Mutating a minibinder against a bacterial DUF559 domain-containing protein

Target sequence: MKPYNKNLKQASRDLRNNMTDAEKLLWSRLRNKQILGLQFYRQKPILNYIVDFYCPAANLVIECDGSQHFTDDGLEVDRIRDEALMQLGLKVLRFDNGQVVGQLDDAVDQIYESLNNN

Starting binder sequence: QPMRELIVRVRRPKSGIEVTYTYLLAPNGSPYIRVRVSGSAPKKEIRRLYREAYREFKKELKKFLAQ

A model of the two together, with the target as the first chain:
């Protein structure tokens, strides 16, 4: 089990109750073990972060950009977060929200590809 | 040792839409992949460019990982 800040439990519950449109669309394709029979979790605390989607069996984190990152400097903050997740042994796959909404099937195909390189 | 980085950009000159794949590889072997689309165009054109960019990314990634 990956370490996480227990103080994030309430924020994680709040985010699960208030998903963006992109998050809802992607969750509709990940939930119920639809992808290779693998369990995904949404809004999962890992370290001091709440990741959008997490598959423990594949060590995979999936992030949808845009709901939490609105500045040019957001790429630097994302890099620090992503590097911390990578140092924990996690794979990170990041899409823009518009990509998920407009090209959902293609995003799902890339997730399949990431899992098949197990 | 530093993180290894591959960036692949595919752009339509007329519309200016561009798809960018960023791949980072940590020394411990953990990968990071980000795909971004910049500009605007009809959904069908973005989908074609996205798929072309993904094919190009996979091709370049094979070369990158073989180094």

The binder has 67 residues. Its third strand pairs with the target's strand at V92 and R94, its helix lies against target D106, Q110 and E113, and binder N28 and S30 hydrogen bond to the backbone of target M86. Every structure and binding outcome here is computed; none is measured. Each variant is built on, and compared with, the best design so far, and all mutations are in the binder.

Could M3F+L24M+Y50L cost the binder some of its grip on the target?

Prediction: Yes, the grip loosens greatly. Originally, loop residue M3 rests on target E83 and M86, strand residue L24 on R79, and helix residue Y50 on D106 and Q110. Leucine cannot make Y50's hydrogen bond to Q110, a possible cause, but the variant has no reliable modelled placement to check.

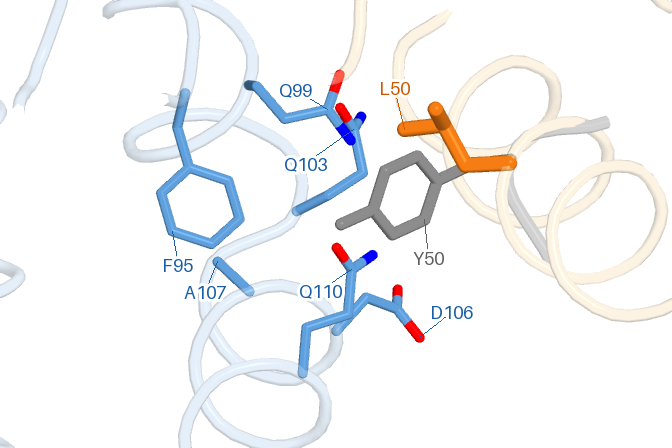
Y50L overlaid on the earlier pose near target D106 and Q110, with the old side chain gray, the new one orange and target residues blue. Only one of the repeated predictions is pictured each time, with dashes for its possible hydrogen bonds; the text follows the consensus of the predictions, so the two can differ.

Is V35I+R51H+Y54A worth making?

Prediction: Probably not; binding falls sharply. Isoleucine adds bulk where the binder's pairing strand meets target F95. In the helix, histidine is unlikely to keep R51's salt bridge to target D106, and alanine removes the ring lying on Q110 and E113. The complex is too uncertain to say which matters.

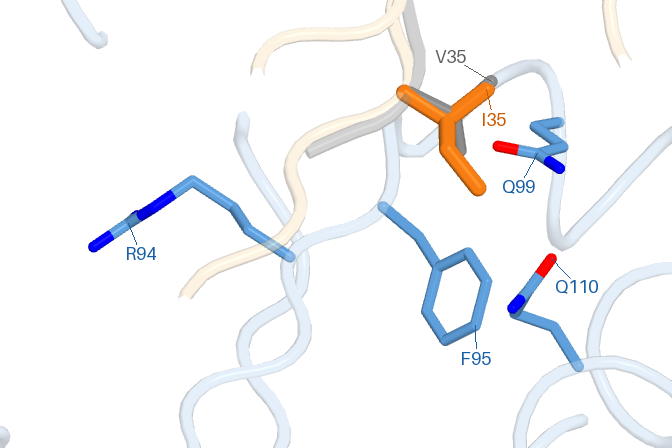
V35I beside target R94, F95, Q99 and Q110.

If we make V35D+V37K+Y54K, do we lose affinity?

Prediction: Yes, a great deal. Charges replace side chains that touched target F95, Q99, and Q110 and E113, respectively. Aspartate suits both a strand and an aromatic neighbour poorly, making V35D a suspect, though no dependable pose emerges.

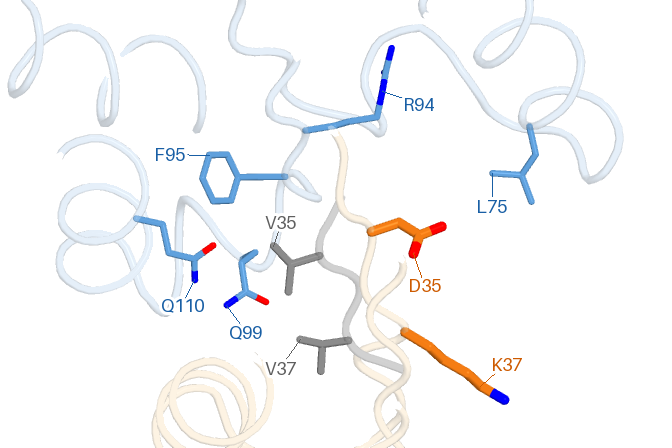
V35D and V37K overlaid on the earlier pose near target F95 and Q99.

Does I33L+R36Q+Y50L strengthen or weaken the complex?

Prediction: It weakens it severely, leaving the binder's position unresolved. Binder I33 paired with target V92 and R94 and touched L93, while R36 lay against D96. Leucine favors strands less than isoleucine does, and Y50 again loses its hydroxyl. Both Y50L variants fare badly, but neither isolates it.

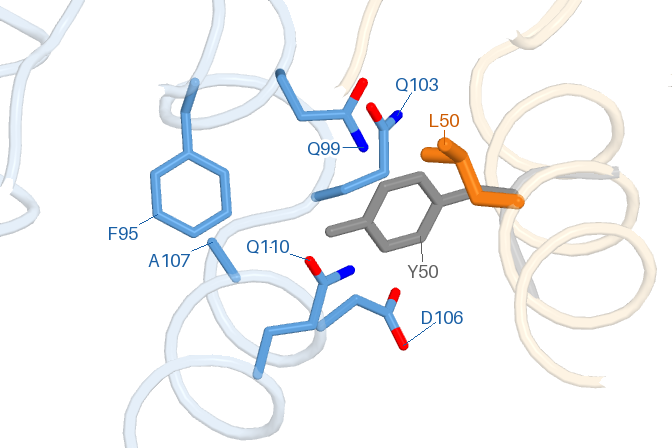
Y50L overlaid on the earlier pose near target Q103, D106 and Q110.

Consider A26L. Does it raise, lower or preserve binding?

Prediction: It lowers it drastically. Binder A26, in the second strand, only grazes target M86. A larger hydrophobic side chain might seem a good partner for methionine, yet no convincing complex forms in the model. Space may be limited here.

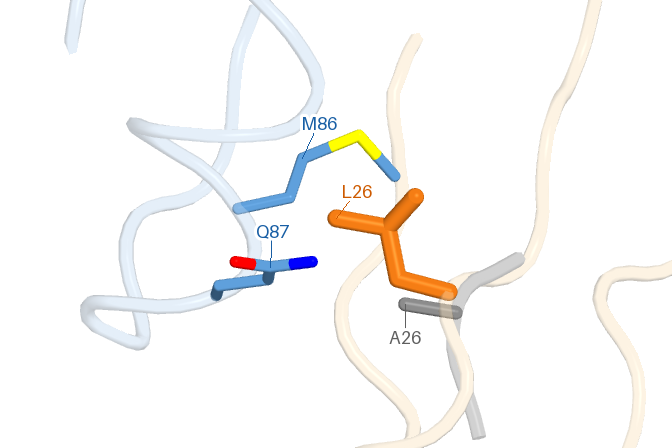
A26L overlaid on the earlier pose beside target M86 and Q87.

Could V37R loosen the binder's hold?

Prediction: No, the hold tightens. Valine touched target Q99, whereas arginine makes a backbone hydrogen bond to D96. Binder V35 also pairs with D96, Y32 hydrogen bonds to D82, and R36 reaches F70, while K43 leaves G102 and Y50 leaves D106. Longer strand pairing may explain the gain; a positive charge could also suit acidic D96, though no salt bridge appears. V37R is carried forward.

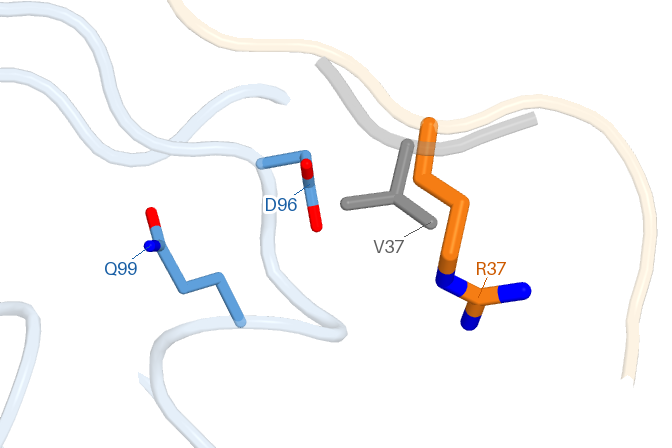
V37R beside target D96 and Q99.

Would P31Y+R37F+R51K be worthwhile?

Prediction: Probably not; binding drops steeply. Binder Y31 still touches target K91 and pairs with V92, F37 keeps the backbone bond to D96, and K51 keeps the salt bridge to D106. These unchanged contacts do not explain the loss.

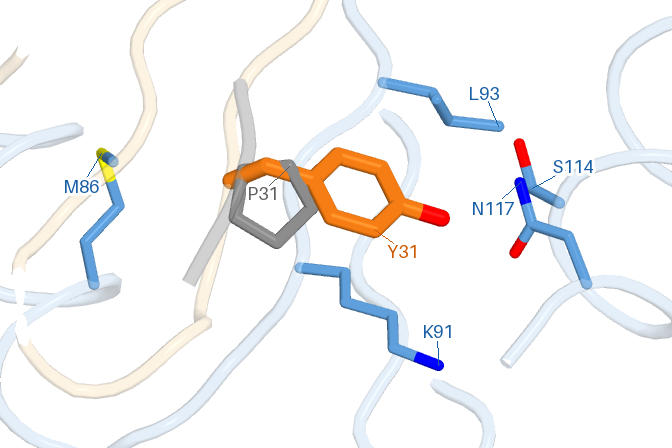
P31Y near target M86, K91 and L93.

If we make A26F+Y50N+K58R, does affinity suffer?

Prediction: Yes, heavily, and the pose becomes uncertain. Binder Y50 now hydrogen bonds to target D96 and lies on Q99 and Q103, a reach that asparagine probably lacks. Phenylalanine adds bulk beside target M86, while K58R retains the charge that paired with E113. The first two are likelier culprits, but neither is tested alone.

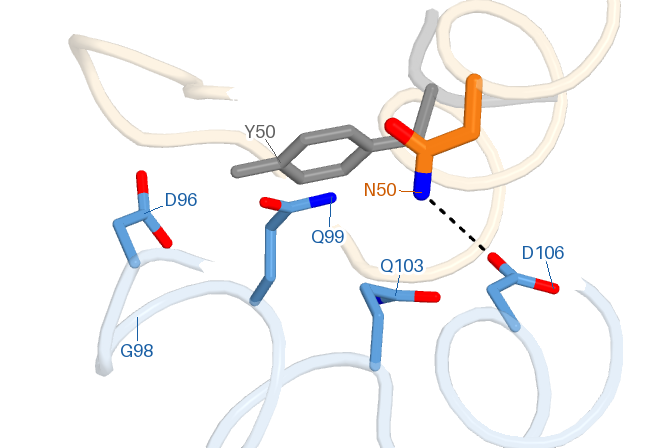
Y50N near target D96, Q99 and Q103.

Does P13K+P31E+R48E make the complex stronger or weaker?

Prediction: Stronger. At the start of the pairing strand, E31 keeps proline's contacts with target K91 and V92 and adds a salt bridge to K91, although binder S30 slips off G89. Positions 13, in a loop, and 48, in the helix, make no lasting target contact before or after. The charge pair is a plausible cause, but the credit belongs to the set, and all three are kept.

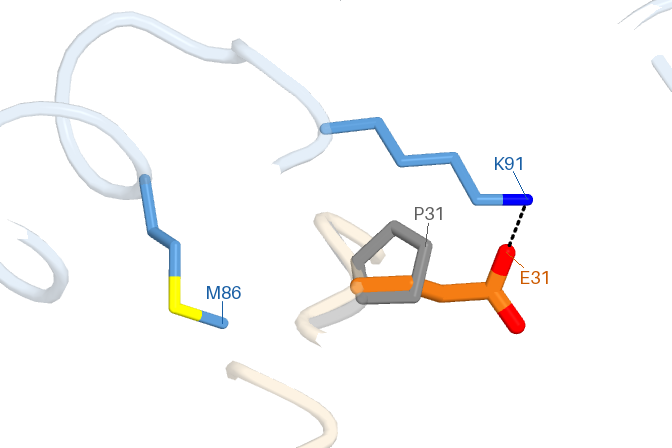
P31E beside target M86 and K91.

Consider A26L on this updated design. Does binding rise, fall or hold?

Prediction: It falls. This time leucine does settle against target M86, which alanine hardly reached, but binder M3 loses its own contact with M86. The added bulk may just displace a neighbour. A26 stays.

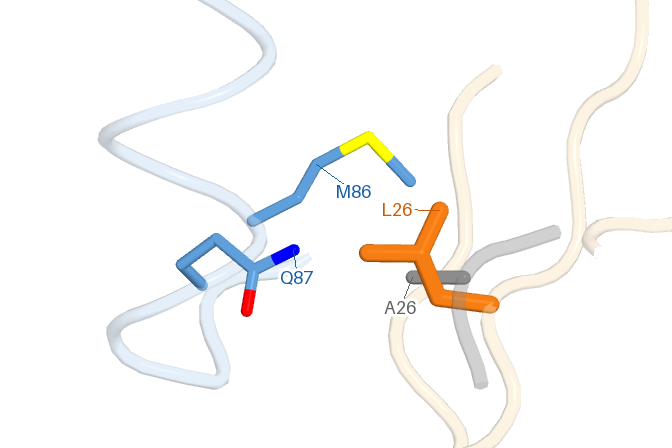
A26L beside target M86 and Q87.

Could R34Y+V35R+Y54H cost the binder some grip?

Prediction: Yes, much of it. Binder Y34 still touches target R94, adds F95 and hydrogen bonds to D65. R35 reaches Q99 and forms a salt bridge with D106, but gives up valine's packing on F95 and backbone pairing with D96, and binder R51 loses D106. H54 keeps the hydrogen bond to E113 without tyrosine's packing there and on Q110. The new polar contacts apparently cannot repay these losses.

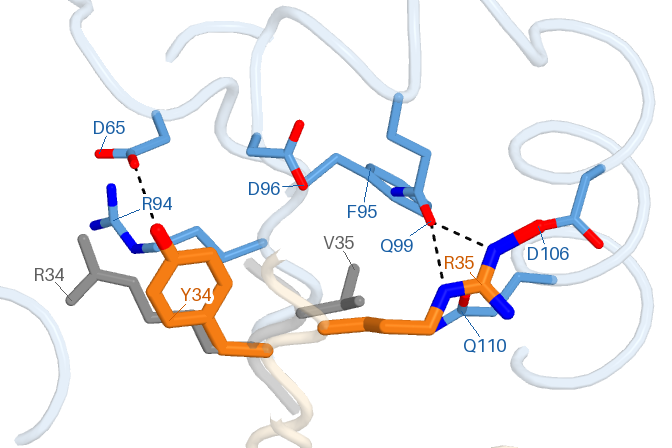
R34Y and V35R near target D65, R94, F95 and D106.

Is there anything to gain from V19I+Y21W+I46T?

Prediction: Probably, yes; binding improves. In the second strand, W21 loses tyrosine's hydrogen bond to target Q110 and only brushes F95, Q99 and Q110. Positions 19 and 46 have no persistent target contact in either form. Elsewhere, binder S30 regains G89, V35 gains Q99, and R47 shifts its packing from Q103 to G102, while R51 loses packing on D106 and Y54 its bond to E113. The set may reseat the helix, though no single cause is clear. All three are carried forward.

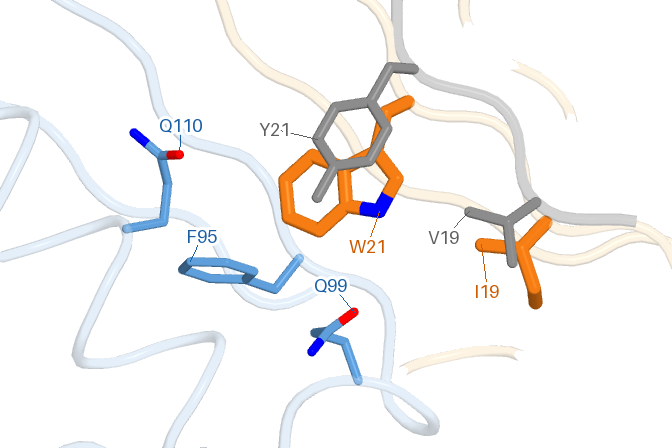
Y21W and V19I near target F95, Q99 and Q110.

If we make W21Y+S30A+Y54I, do we lose affinity?

Prediction: Yes, it declines. Binder Y21 hydrogen bonds to target Q99 and Q110, but A30, while still touching M86 and G89, cannot bond to the M86 backbone as serine did. I54 retains packing on D106 and Q110 yet loses tyrosine's hydrogen bonds to D109 and the Q110 backbone. Binder R37 also releases D96. Losing the hydroxyls at 30 and 54 may outweigh restoring one at 21.

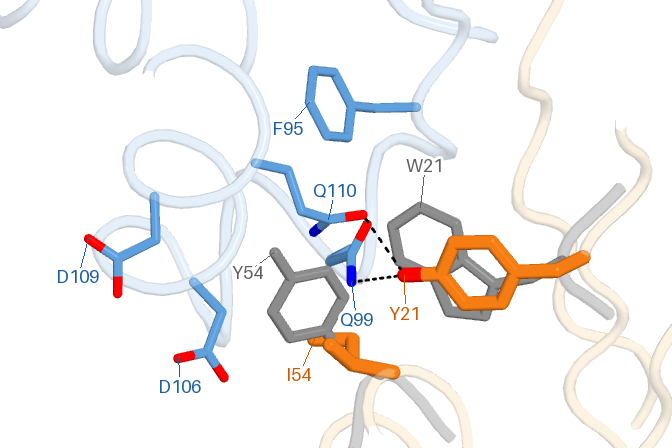
Y54I and W21Y near target Q99, D106, D109 and Q110.

Does Y32E+R47Q+R51G strengthen or weaken the complex?

Prediction: It weakens it greatly, with no trustworthy pose remaining. Binder Y32 covered target D82, M86 and V92 and hydrogen bonded to D82, which glutamate would probably repel. R47 lay against G102 and R51 against Q103, and glycine may also destabilize the helix. Any of these could contribute.

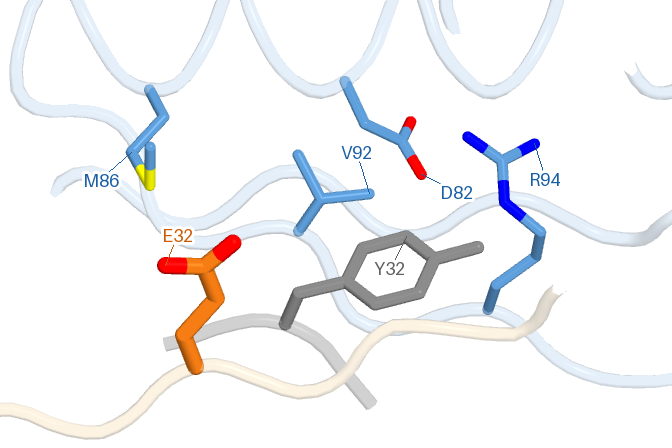
Y32E near target D82, M86, V92 and R94.

Consider R37L. Is binding raised, lowered or preserved?

Prediction: Lowered, by a wide margin. Leucine scarcely reaches target D96, and the backbone hydrogen bond disappears. Binder S30, V35 and R47 lose packing too, though W21 settles on Q110 and E31 renews a lapsed salt bridge to K91. Arginine does better here than valine or leucine, perhaps because this polar spot suits its charge.

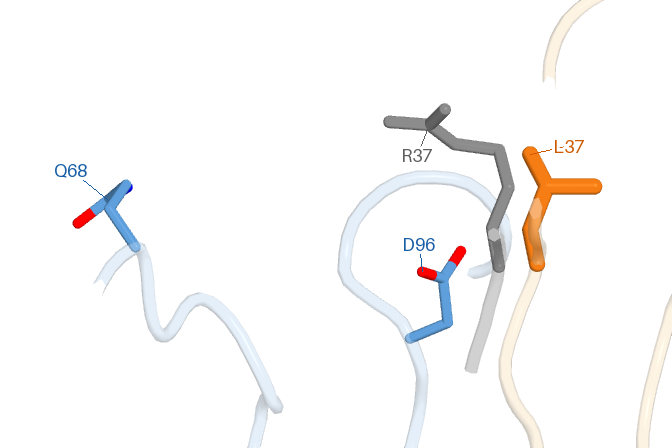
R37L near target Q68 and D96.

Could R36I weaken the binder's grip?

Prediction: Yes, markedly. Arginine only skims target L75 and D96, and isoleucine only D96. W21 and E31 make the same gains as with R37L, but binder V35 loses Q99 and R47 loses G102 and its backbone bond to Q103. The faint local contacts do not explain so large a drop; arginine may help indirectly, through its charge near D96.

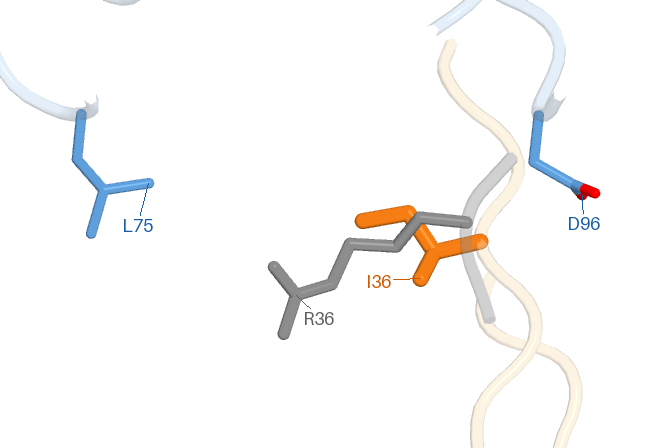
R36I near target L75 and D96.

Is R34M worth making?

Prediction: Not for binding, which stays about the same. Methionine keeps the packing on target R94, gives up salt bridges to D65 and D78, and removes a positive charge close to R94. Lost attraction and relieved repulsion may roughly cancel. R34 is retained.

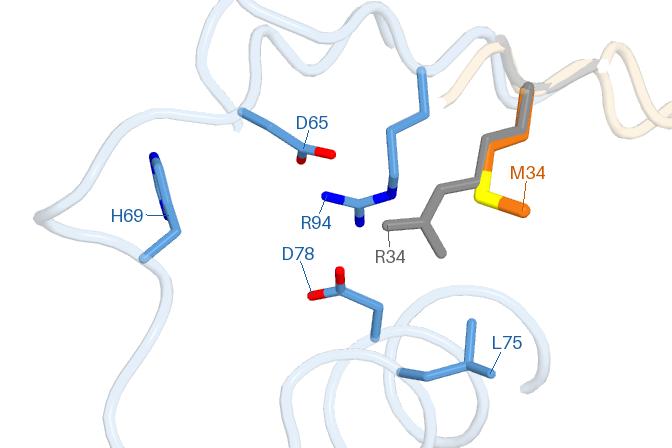
R34M near target D65, D78 and R94.

The best design overall carries P13K+V19I+Y21W+P31E+V37R+I46T+R48E and is predicted to bind far better than the starting design, with a confidently modelled interface.

Final binder sequence: QPMRELIVRVRRKKSGIEITWTYLLAPNGSEYIRVRRSGSAPKKETRELYREAYREFKKELKKFLAQ

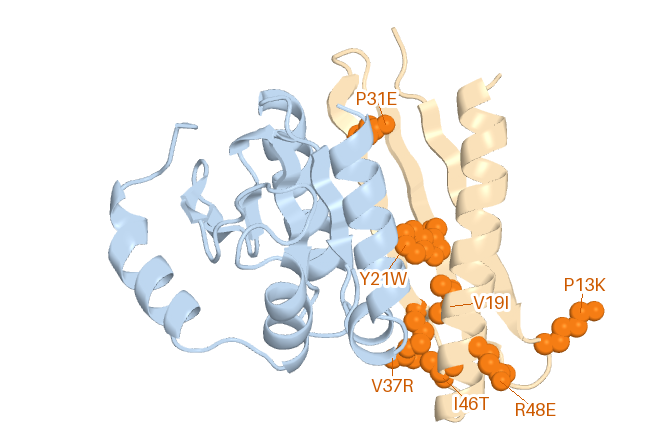
The final complex, with the target pale blue, the binder pale orange and side chains that differ from the start as orange spheres.

The predictions favor a binder strand that pairs with target V92, R94 and D96 through binder positions 31, 33, 35 and 37. They favor branched hydrophobic residues, I33 and V35, over target L93 and F95, and Y32 against D82 and M86, with S30 bonding to the M86 backbone. Single mutations most clearly support arginine at 36 and 37 and alanine at 26, whereas position 34 accepts methionine. Glutamate at 31 and tryptophan at 21 arrive in favorable groups, though E31's salt bridge to K91 is absent from the final model.

On the binder's helix, the favored design uses Y50 to reach target D96 and Y54 to reach D109 and Q110, each combining packing with hydrogen bonding. R47 and R51 lie by target G102 and Q103, and K58 pairs with D109. The predictions argue against leucine at 26 or 37 and isoleucine at 36. On the weaker evidence of grouped mutations, they also disfavor charge at 35 and replacing the tyrosines at 32, 50 and 54.